The starting design is a nanobody that sits with all three CDR loops against a largely helical patch of its target, an HTH marR-type domain-containing protein from Thermofilum sp. NZ13.

Target sequence: MASVSGEGEGGGAEELWFMERRHILVLLYLYREGMAIKSELRSLLKGDSIYVERVIMDLEERGLVREKQAGRRTRIFTLTDKGREVAELLDKLARKMAGEASQ

Starting nanobody: QVQLVESGGGSVQAGGSLRLSCAASGNTDSIYTYGWFRQAPGKEREGVAALRTINGRTYYADSVKGRFTVSLDNAKNTVYLQMNSLKPEDTALYYCAAGTTFIFGNPLLPSVYDYWGQGTQVTVSA

This is the structural model for those sequences.
Amino acid sequence: MASVSGEGEGGGAEELWFMERRHILVLLYLYREGMAIKSELRSLLKGDSIYVERVIMDLEERGLVREKQAGRRTRIFTLTDKGREVAELLDKLARKMAGEASQ
Amino acid sequence: QVQLVESGGGSVQAGGSLRLSCAASGNTDSIYTYGWFRQAPGKEREGVAALRTINGRTYYADSVKGRFTVSLDNAKNTVYLQMNSLKPEDTALYYCAAGTTFIFGNPLLPSVYDYWGQGTQVTVSA
Repeated sequence: MASVSGEGEGGGAEELWFMERRHILVLLYLYREGMAIKSELRSLLKGDSIYVERVIMDLEERGLVREKQAGRRTRIFTLTDKGREVAELLDKLARKMAGEASQ
Repeated sequence: QVQLVESGGGSVQAGGSLRLSCAASGNTDSIYTYGWFRQAPGKEREGVAALRTINGRTYYADSVKGRFTVSLDNAKNTVYLQMNSLKPEDTALYYCAAGTTFIFGNPLLPSVYDYWGQGTQVTVSA
């Protein structure tokens, strides 16, 4: 049961089911911009702070995003190495979809 | 729904300046990108400048870099295009545009934008 390839534990596809529009936006934003403070992520998601915290938590729990304290009041979010790899794949997929979506 | 109304167009001599305004109303909280486009008779519409609302990042066509500046007044939901050192080739109908989908591609492409104003004429005489 656990001897499946290293690309998907627990059936592979289920590892992706957490990923909603908001998670994709945060991953791609951090990939393009390098980092963000929380207010930028709130503006990106157009939601209340509860939604933003949940999205960040989902990404952190999966090792895709990390938080860095730059000072007492500054929370900076960046991609982990794993997060960068995932975001790169999402970026490639998004670029392909954009070309096909123009059809 | 978003509505966009441009103003500030007019006639000016080469070397002069104009400031265009675009007042946005309606569901403006949904706007990720404002853009300015222009179209001269017989030519294709082209992107001139754009601004992302979440970080203030700006983008310019090569033909206007250093001469045009896009800015946003969030309190008034108004985006501006300051046009300096105007040339006769800047003569065109200028359109304001707003996009409500965040995009990572080139914001100077019209396909990025969902909403458009009716345009304001800028005429630059030699």

Numbering runs sequentially along each chain, not by an antibody scheme. All structures and effects here come from computation, not from experiment.

In CDR1, Asp29 makes a backbone hydrogen bond to target Lys46, while Tyr32 lies against target Leu44 and Lys46 and hydrogen-bonds to the Leu44 backbone. In CDR2, Ile54 rests on target Tyr29, Ser43 and Leu44, Asn55 hydrogen-bonds to target Tyr29, and Arg57 forms a salt bridge with target Glu33. In CDR3, Phe102 meets target Tyr29 and Leu44, and Phe104 covers target Leu25, Leu28, Tyr29 and Arg32, with a backbone hydrogen bond to that arginine. Each new design is built on the best so far, called the template.

The first design has phenylalanine in place of Tyr32 and isoleucine in place of Phe102. Computed binding goes down. The design has no reliable pose, so any explanation is inferred from the template: the hydroxyl suited to bonding with target Leu44 is gone, as is a ring against target Tyr29, and either could matter.

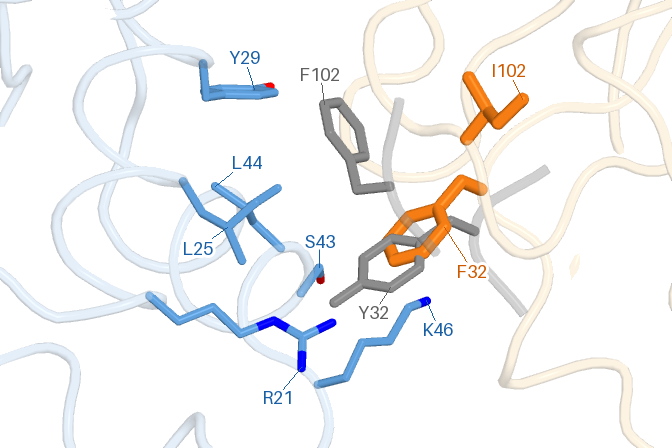
Phenylalanine for Tyr32 and isoleucine for Phe102 near target Tyr29, Leu44 and Lys46, with old side chains gray, new ones orange and target residues blue. Throughout, dashed lines are the polar contacts of just the one model drawn; the text goes by what most predictions agree on, which may be fewer bonds.

With methionine in place of Tyr32 and valine in place of Phe102, predicted binding is weaker. The new contacts are uncertain, but a flexible chain and a short branched one may cover target Leu44 less well than two rings.

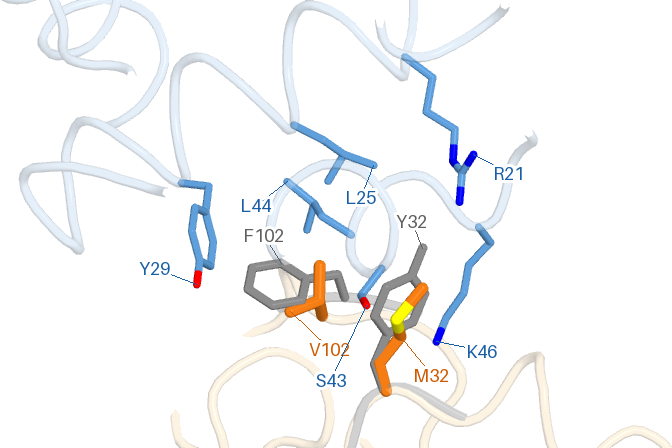
Methionine for Tyr32 and valine for Phe102, laid onto the template's pose near target Tyr29, Leu44 and Lys46.

Arginine in place of Ile54 is predicted to weaken binding greatly. No clear pose emerges. Isoleucine lies against target Tyr29, Ser43 and Leu44, a site that probably cannot house a long, charged side chain.

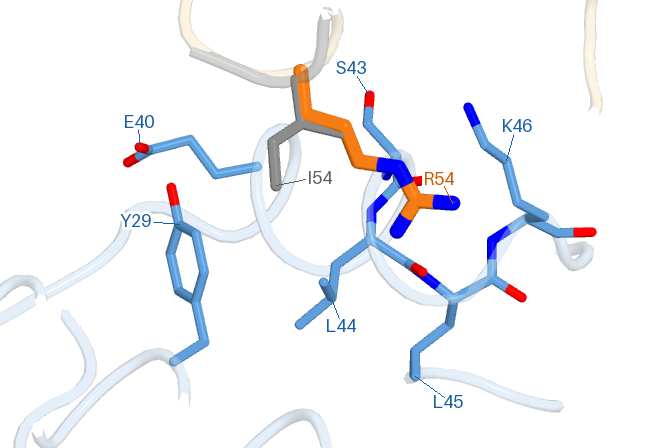
Arginine for Ile54, laid onto the template's pose near target Tyr29, Ser43 and Leu44.

Glutamine in place of Arg52, in CDR2, leaves computed binding about level. The arginine only grazes target Glu33, and the glutamine only grazes target Arg32 and Glu33, so the charge seems to add little. Binder Phe104 loses its packing against target Tyr29 at no evident cost. The template stays.

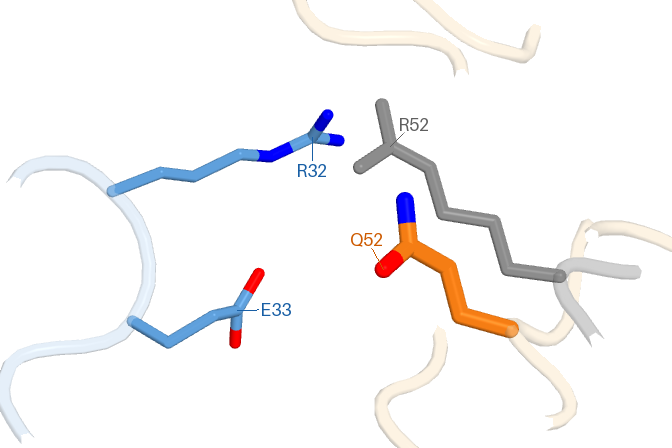
Glutamine for Arg52 near target Arg32 and Glu33.

A design with glycine in place of Ser30, in CDR1, underperforms in silico. Its placement is uncertain, and the serine's faint contact with target Lys46 does not explain the drop. Glycine may loosen the loop.

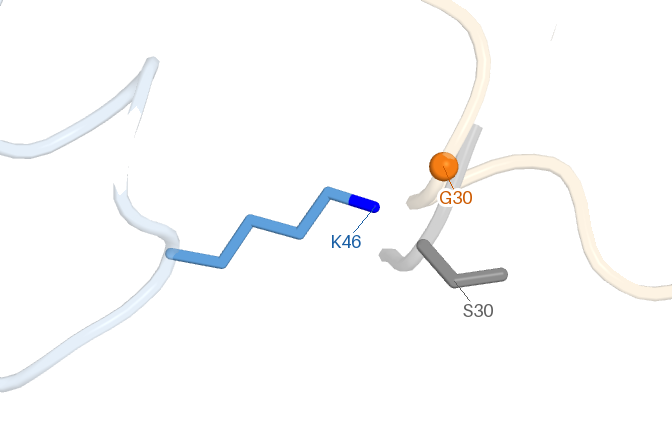
Glycine for Ser30 near target Lys46.

With valine in place of Ile54, computed binding goes up. Valine keeps the contacts with target Tyr29 and Leu44 and trades Ser43 for Glu40. Still branched and nonpolar but one carbon smaller, it may fit this spot more comfortably. This design becomes the template.

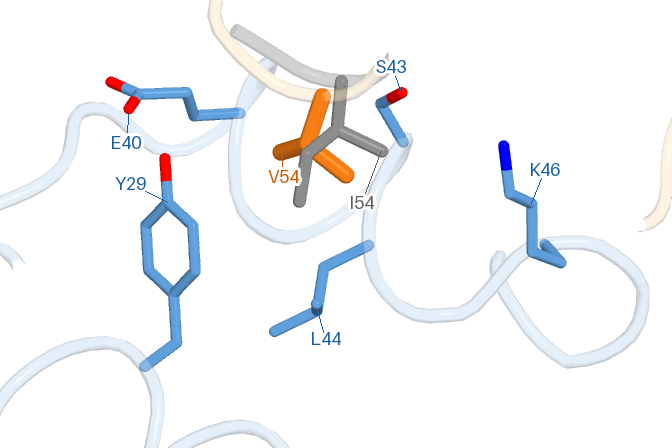
Valine for Ile54 near target Tyr29, Glu40, Ser43 and Leu44.

The next design puts serine in place of Tyr32 and isoleucine in place of Phe104, and is expected to be a much weaker binder. It cannot be placed reliably. Serine is probably too short to reach target Leu44, and isoleucine may fit poorly where the ring meets target Leu28, Tyr29 and Arg32.

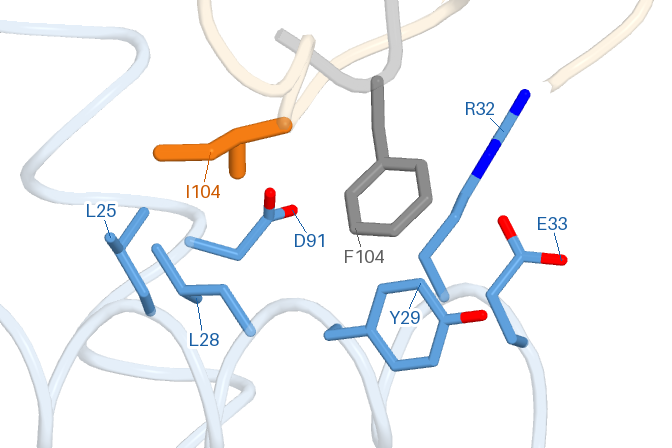
Isoleucine for Phe104 near target Leu28, Tyr29 and Arg32.

Glycine in place of Tyr32 and alanine in place of Arg57 send computed binding sharply down. The pose is unresolved, but these changes remove both the ring against target Leu44 and Lys46 and the charge paired with target Glu33. Their separate costs are unknown.

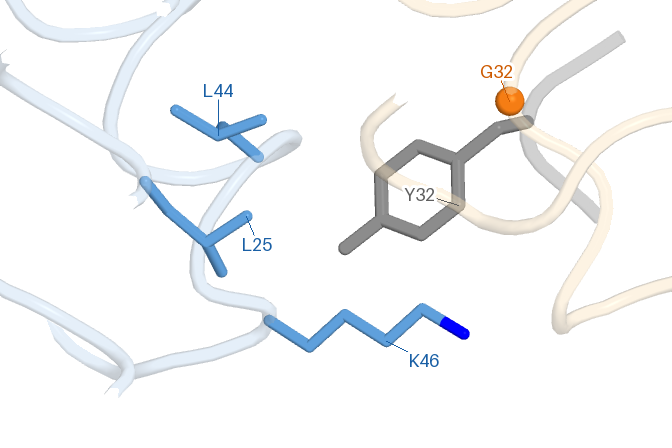
Glycine for Tyr32 near target Leu25, Leu44 and Lys46.

With glycine in place of both Thr53 and Asn55, predicted binding is far weaker. In the template, Thr53 only brushes target Lys46, whereas Asn55 hydrogen-bonds to target Tyr29 and Glu33. No dependable pose remains, and either the missing amide or a floppier CDR2 could be responsible.

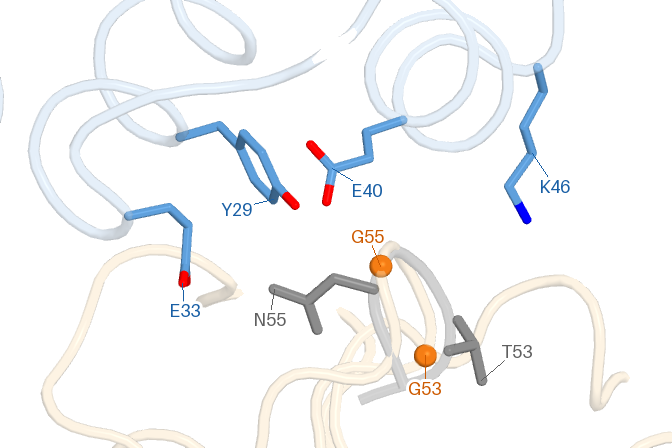
Glycines for Thr53 and Asn55 near target Tyr29, Glu33, Glu40 and Lys46.

A design carrying aspartate in place of Ile31 and arginine in place of Tyr59 underperforms badly in silico. In the template, Ile31 makes a backbone hydrogen bond to target Lys46, and Tyr59 has no lasting contact. Aspartate could in principle keep a backbone bond, so the contacts give no clear explanation, and the new pose is uncertain.

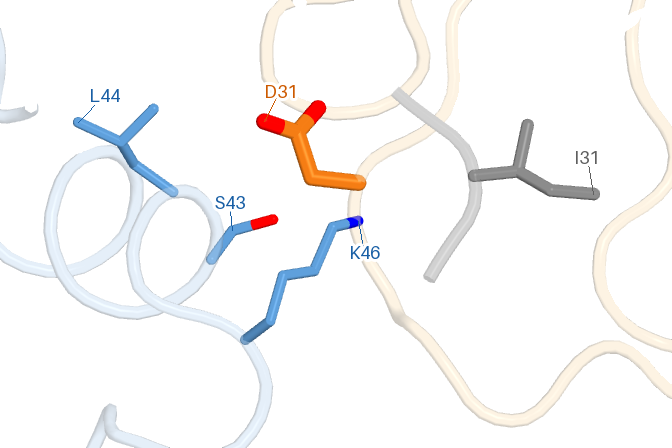
Aspartate for Ile31, laid onto the template's pose near target Ser43, Leu44 and Lys46.

Glutamate in place of Tyr32 is predicted to weaken binding severely. An acid might seem a good partner for target Lys46, yet no convincing pose appears. This single change suggests that the tyrosine's packing and its bond to the target Leu44 backbone are worth more than a complementary charge.

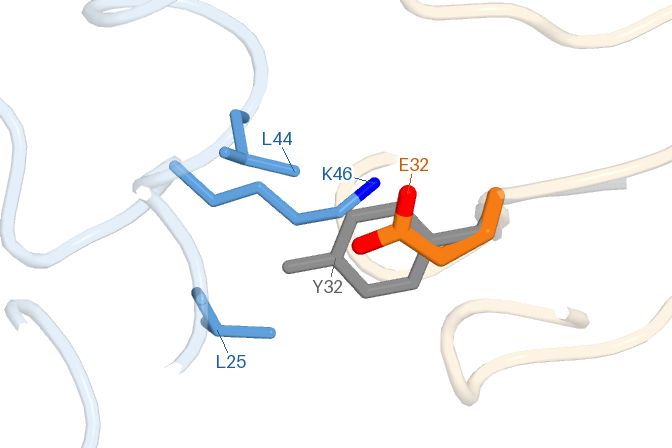
Glutamate for Tyr32 near target Leu25, Leu44 and Lys46.

With asparagine in place of Tyr59 and serine in place of Gly105, predicted binding is essentially unchanged. Neither position, in CDR2 and CDR3 respectively, holds a steady contact before or after. Binder Val54 picks up target Ser43 without evident benefit, and the changes are not kept.

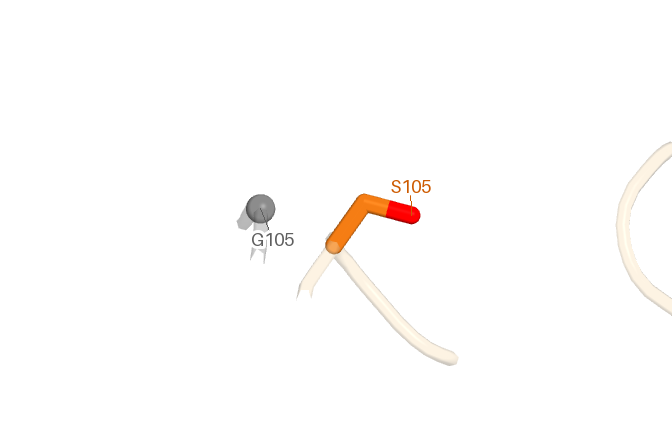
Serine for Gly105, with no target residue close enough to draw.

Phenylalanine in place of Tyr59 and lysine in place of Phe104 bring computed binding far down. There is no trustworthy pose. Since position 59 has tolerated asparagine, the lysine is the likelier cause: it would put a positive charge beside the target's nonpolar Leu28 and positive Arg32.

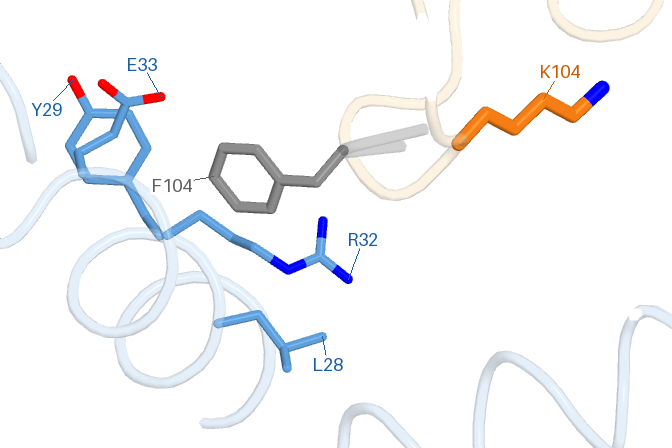
Lysine for Phe104, laid onto the template's pose near target Leu28, Tyr29 and Arg32.

With proline in place of Gly99, the nanobody is expected to be a far weaker binder. Gly99 has no stable target contact and the new placement is unclear, so contacts do not explain this. Proline restricts the backbone and may distort the base of CDR3.

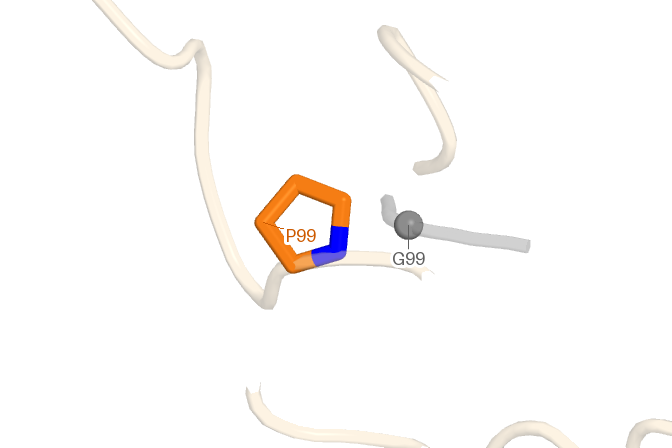
Proline for Gly99, with no target residue close enough to draw.

Leucine in place of Val54, together with alanine in place of Gly105, makes predicted binding much weaker. The pose is undetermined. Leucine is larger than valine and branches farther out than isoleucine, so it may crowd target Tyr29, Glu40 and Leu44. Position 105 has accepted serine, which points toward the leucine without isolating it.

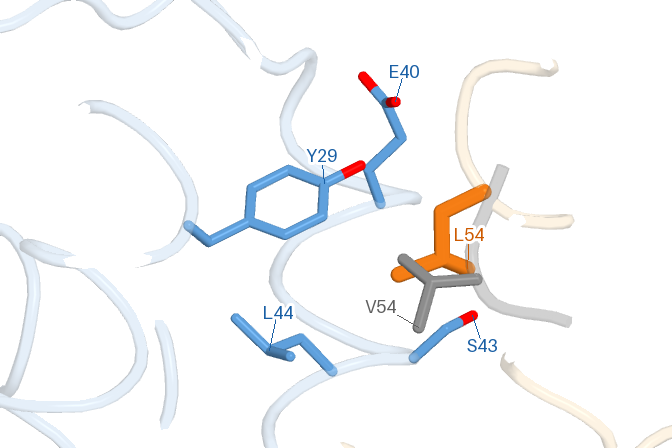
Leucine for Val54 near target Tyr29, Glu40, Ser43 and Leu44.

Another design has phenylalanine in place of Tyr32 and isoleucine in place of Asn55. Computed binding drops steeply, and no firm pose is found. Both changes strip out polar groups, presumably costing hydrogen bonds to the target's Leu44 backbone, Tyr29 and Glu33.

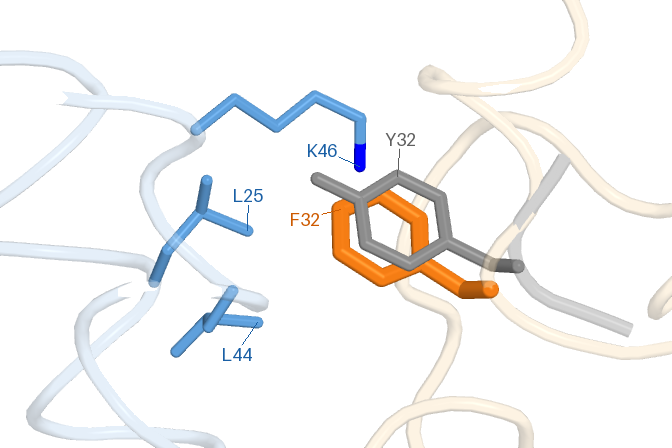
Phenylalanine for Tyr32 near target Leu25, Leu44 and Lys46.

A design with glycine in place of Arg52 and methionine in place of Phe104 outperforms the template in silico by a wide margin. Position 52 has no steady contact before or after. Methionine keeps target Leu28 and Arg32, gives up Tyr29 and reaches Asp91. Meanwhile binder Phe102 gains target Leu28 and Arg32, and Val54 gains target Ser43.

A flexible methionine may leave room for the neighbouring ring to settle against the helix, and removing the bulky arginine may let the loops shift. Neither change is tested alone, so the credit belongs to the pair. Both pass into the new template.

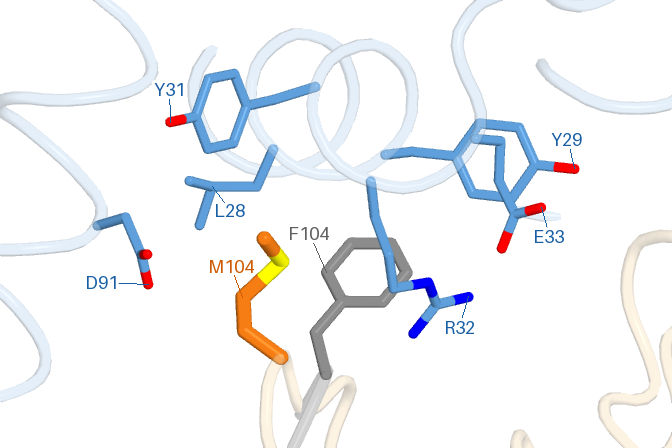
Methionine for Phe104 near target Leu28, Tyr29, Arg32 and Asp91.

Aspartate in place of Ile31 and glutamine in place of Thr53 are predicted to weaken binding greatly. In the template, Ile31 has its backbone bond to target Lys46, and Thr53 skims target Ser43 and Lys46. The new contacts cannot be resolved. Both designs with this aspartate fare poorly, hinting that isoleucine helps shape CDR1, though each carries a second change.

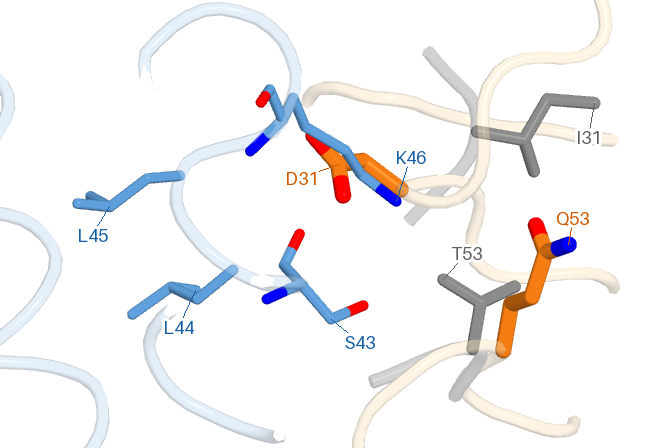
Aspartate for Ile31 and glutamine for Thr53, laid onto the template's pose near target Ser43, Leu44 and Lys46.

With arginine in place of Tyr32, computed binding goes far down. No credible pose results. Arginine probably cannot reproduce the ring's fit on target Leu44, and it would bring a like charge close to target Lys46.

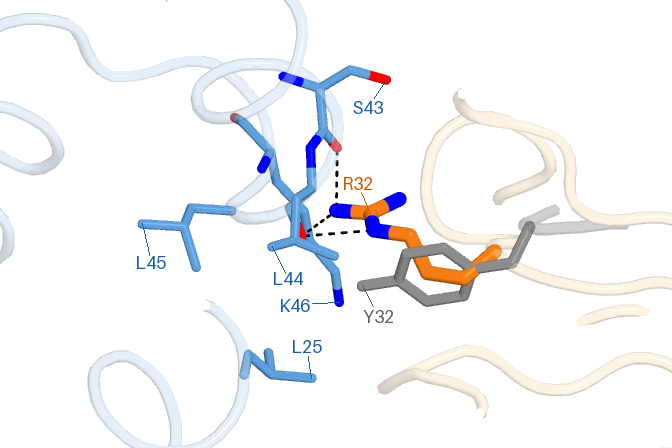
Arginine for Tyr32 near target Leu25, Leu44 and Lys46.

The best design overall has glycine in place of Arg52, valine in place of Ile54 and methionine in place of Phe104. It is expected to be a much stronger binder than the starting design, although its modelled interface carries only moderate confidence.

Final nanobody: QVQLVESGGGSVQAGGSLRLSCAASGNTDSIYTYGWFRQAPGKEREGVAALGTVNGRTYYADSVKGRFTVSLDNAKNTVYLQMNSLKPEDTALYYCAAGTTFIMGNPLLPSVYDYWGQGTQVTVSA

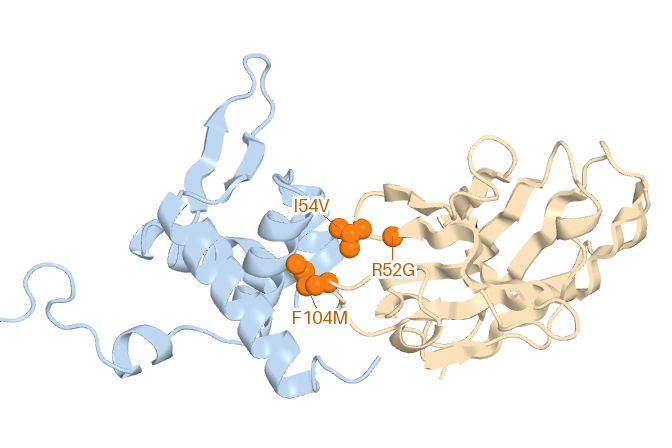
The final complex, with the target pale blue, the binder pale orange and side chains that differ from the start as orange spheres.

For this target, the predictions favor a closely fitted nonpolar core with polar contacts around it. In CDR3, that means a ring at 102, spread over target Leu25, Leu28, Tyr29, Arg32 and Leu44. Beside it, Ile103 makes a backbone hydrogen bond to target Arg32, and a flexible methionine at 104, favored in combination with Gly52, meets target Leu28, Arg32 and Asp91. Position 54 does best with a small, branched valine against target Tyr29, Glu40, Ser43 and Leu44.

Around that core, the predictions favor keeping binder Tyr32, whose ring and hydroxyl both suit target Leu44; every design that replaces it does worse. They also favor keeping Ile31, with its backbone bond to target Lys46, the Asn55 amide for target Tyr29 and Glu33, and the Arg57 charge for Glu33, though these residues are changed only alongside others. They argue against charge at binder positions 32 and 54, and probably at 31 and 104, against glycine at 30 and proline at 99, and tentatively against leucine at 54.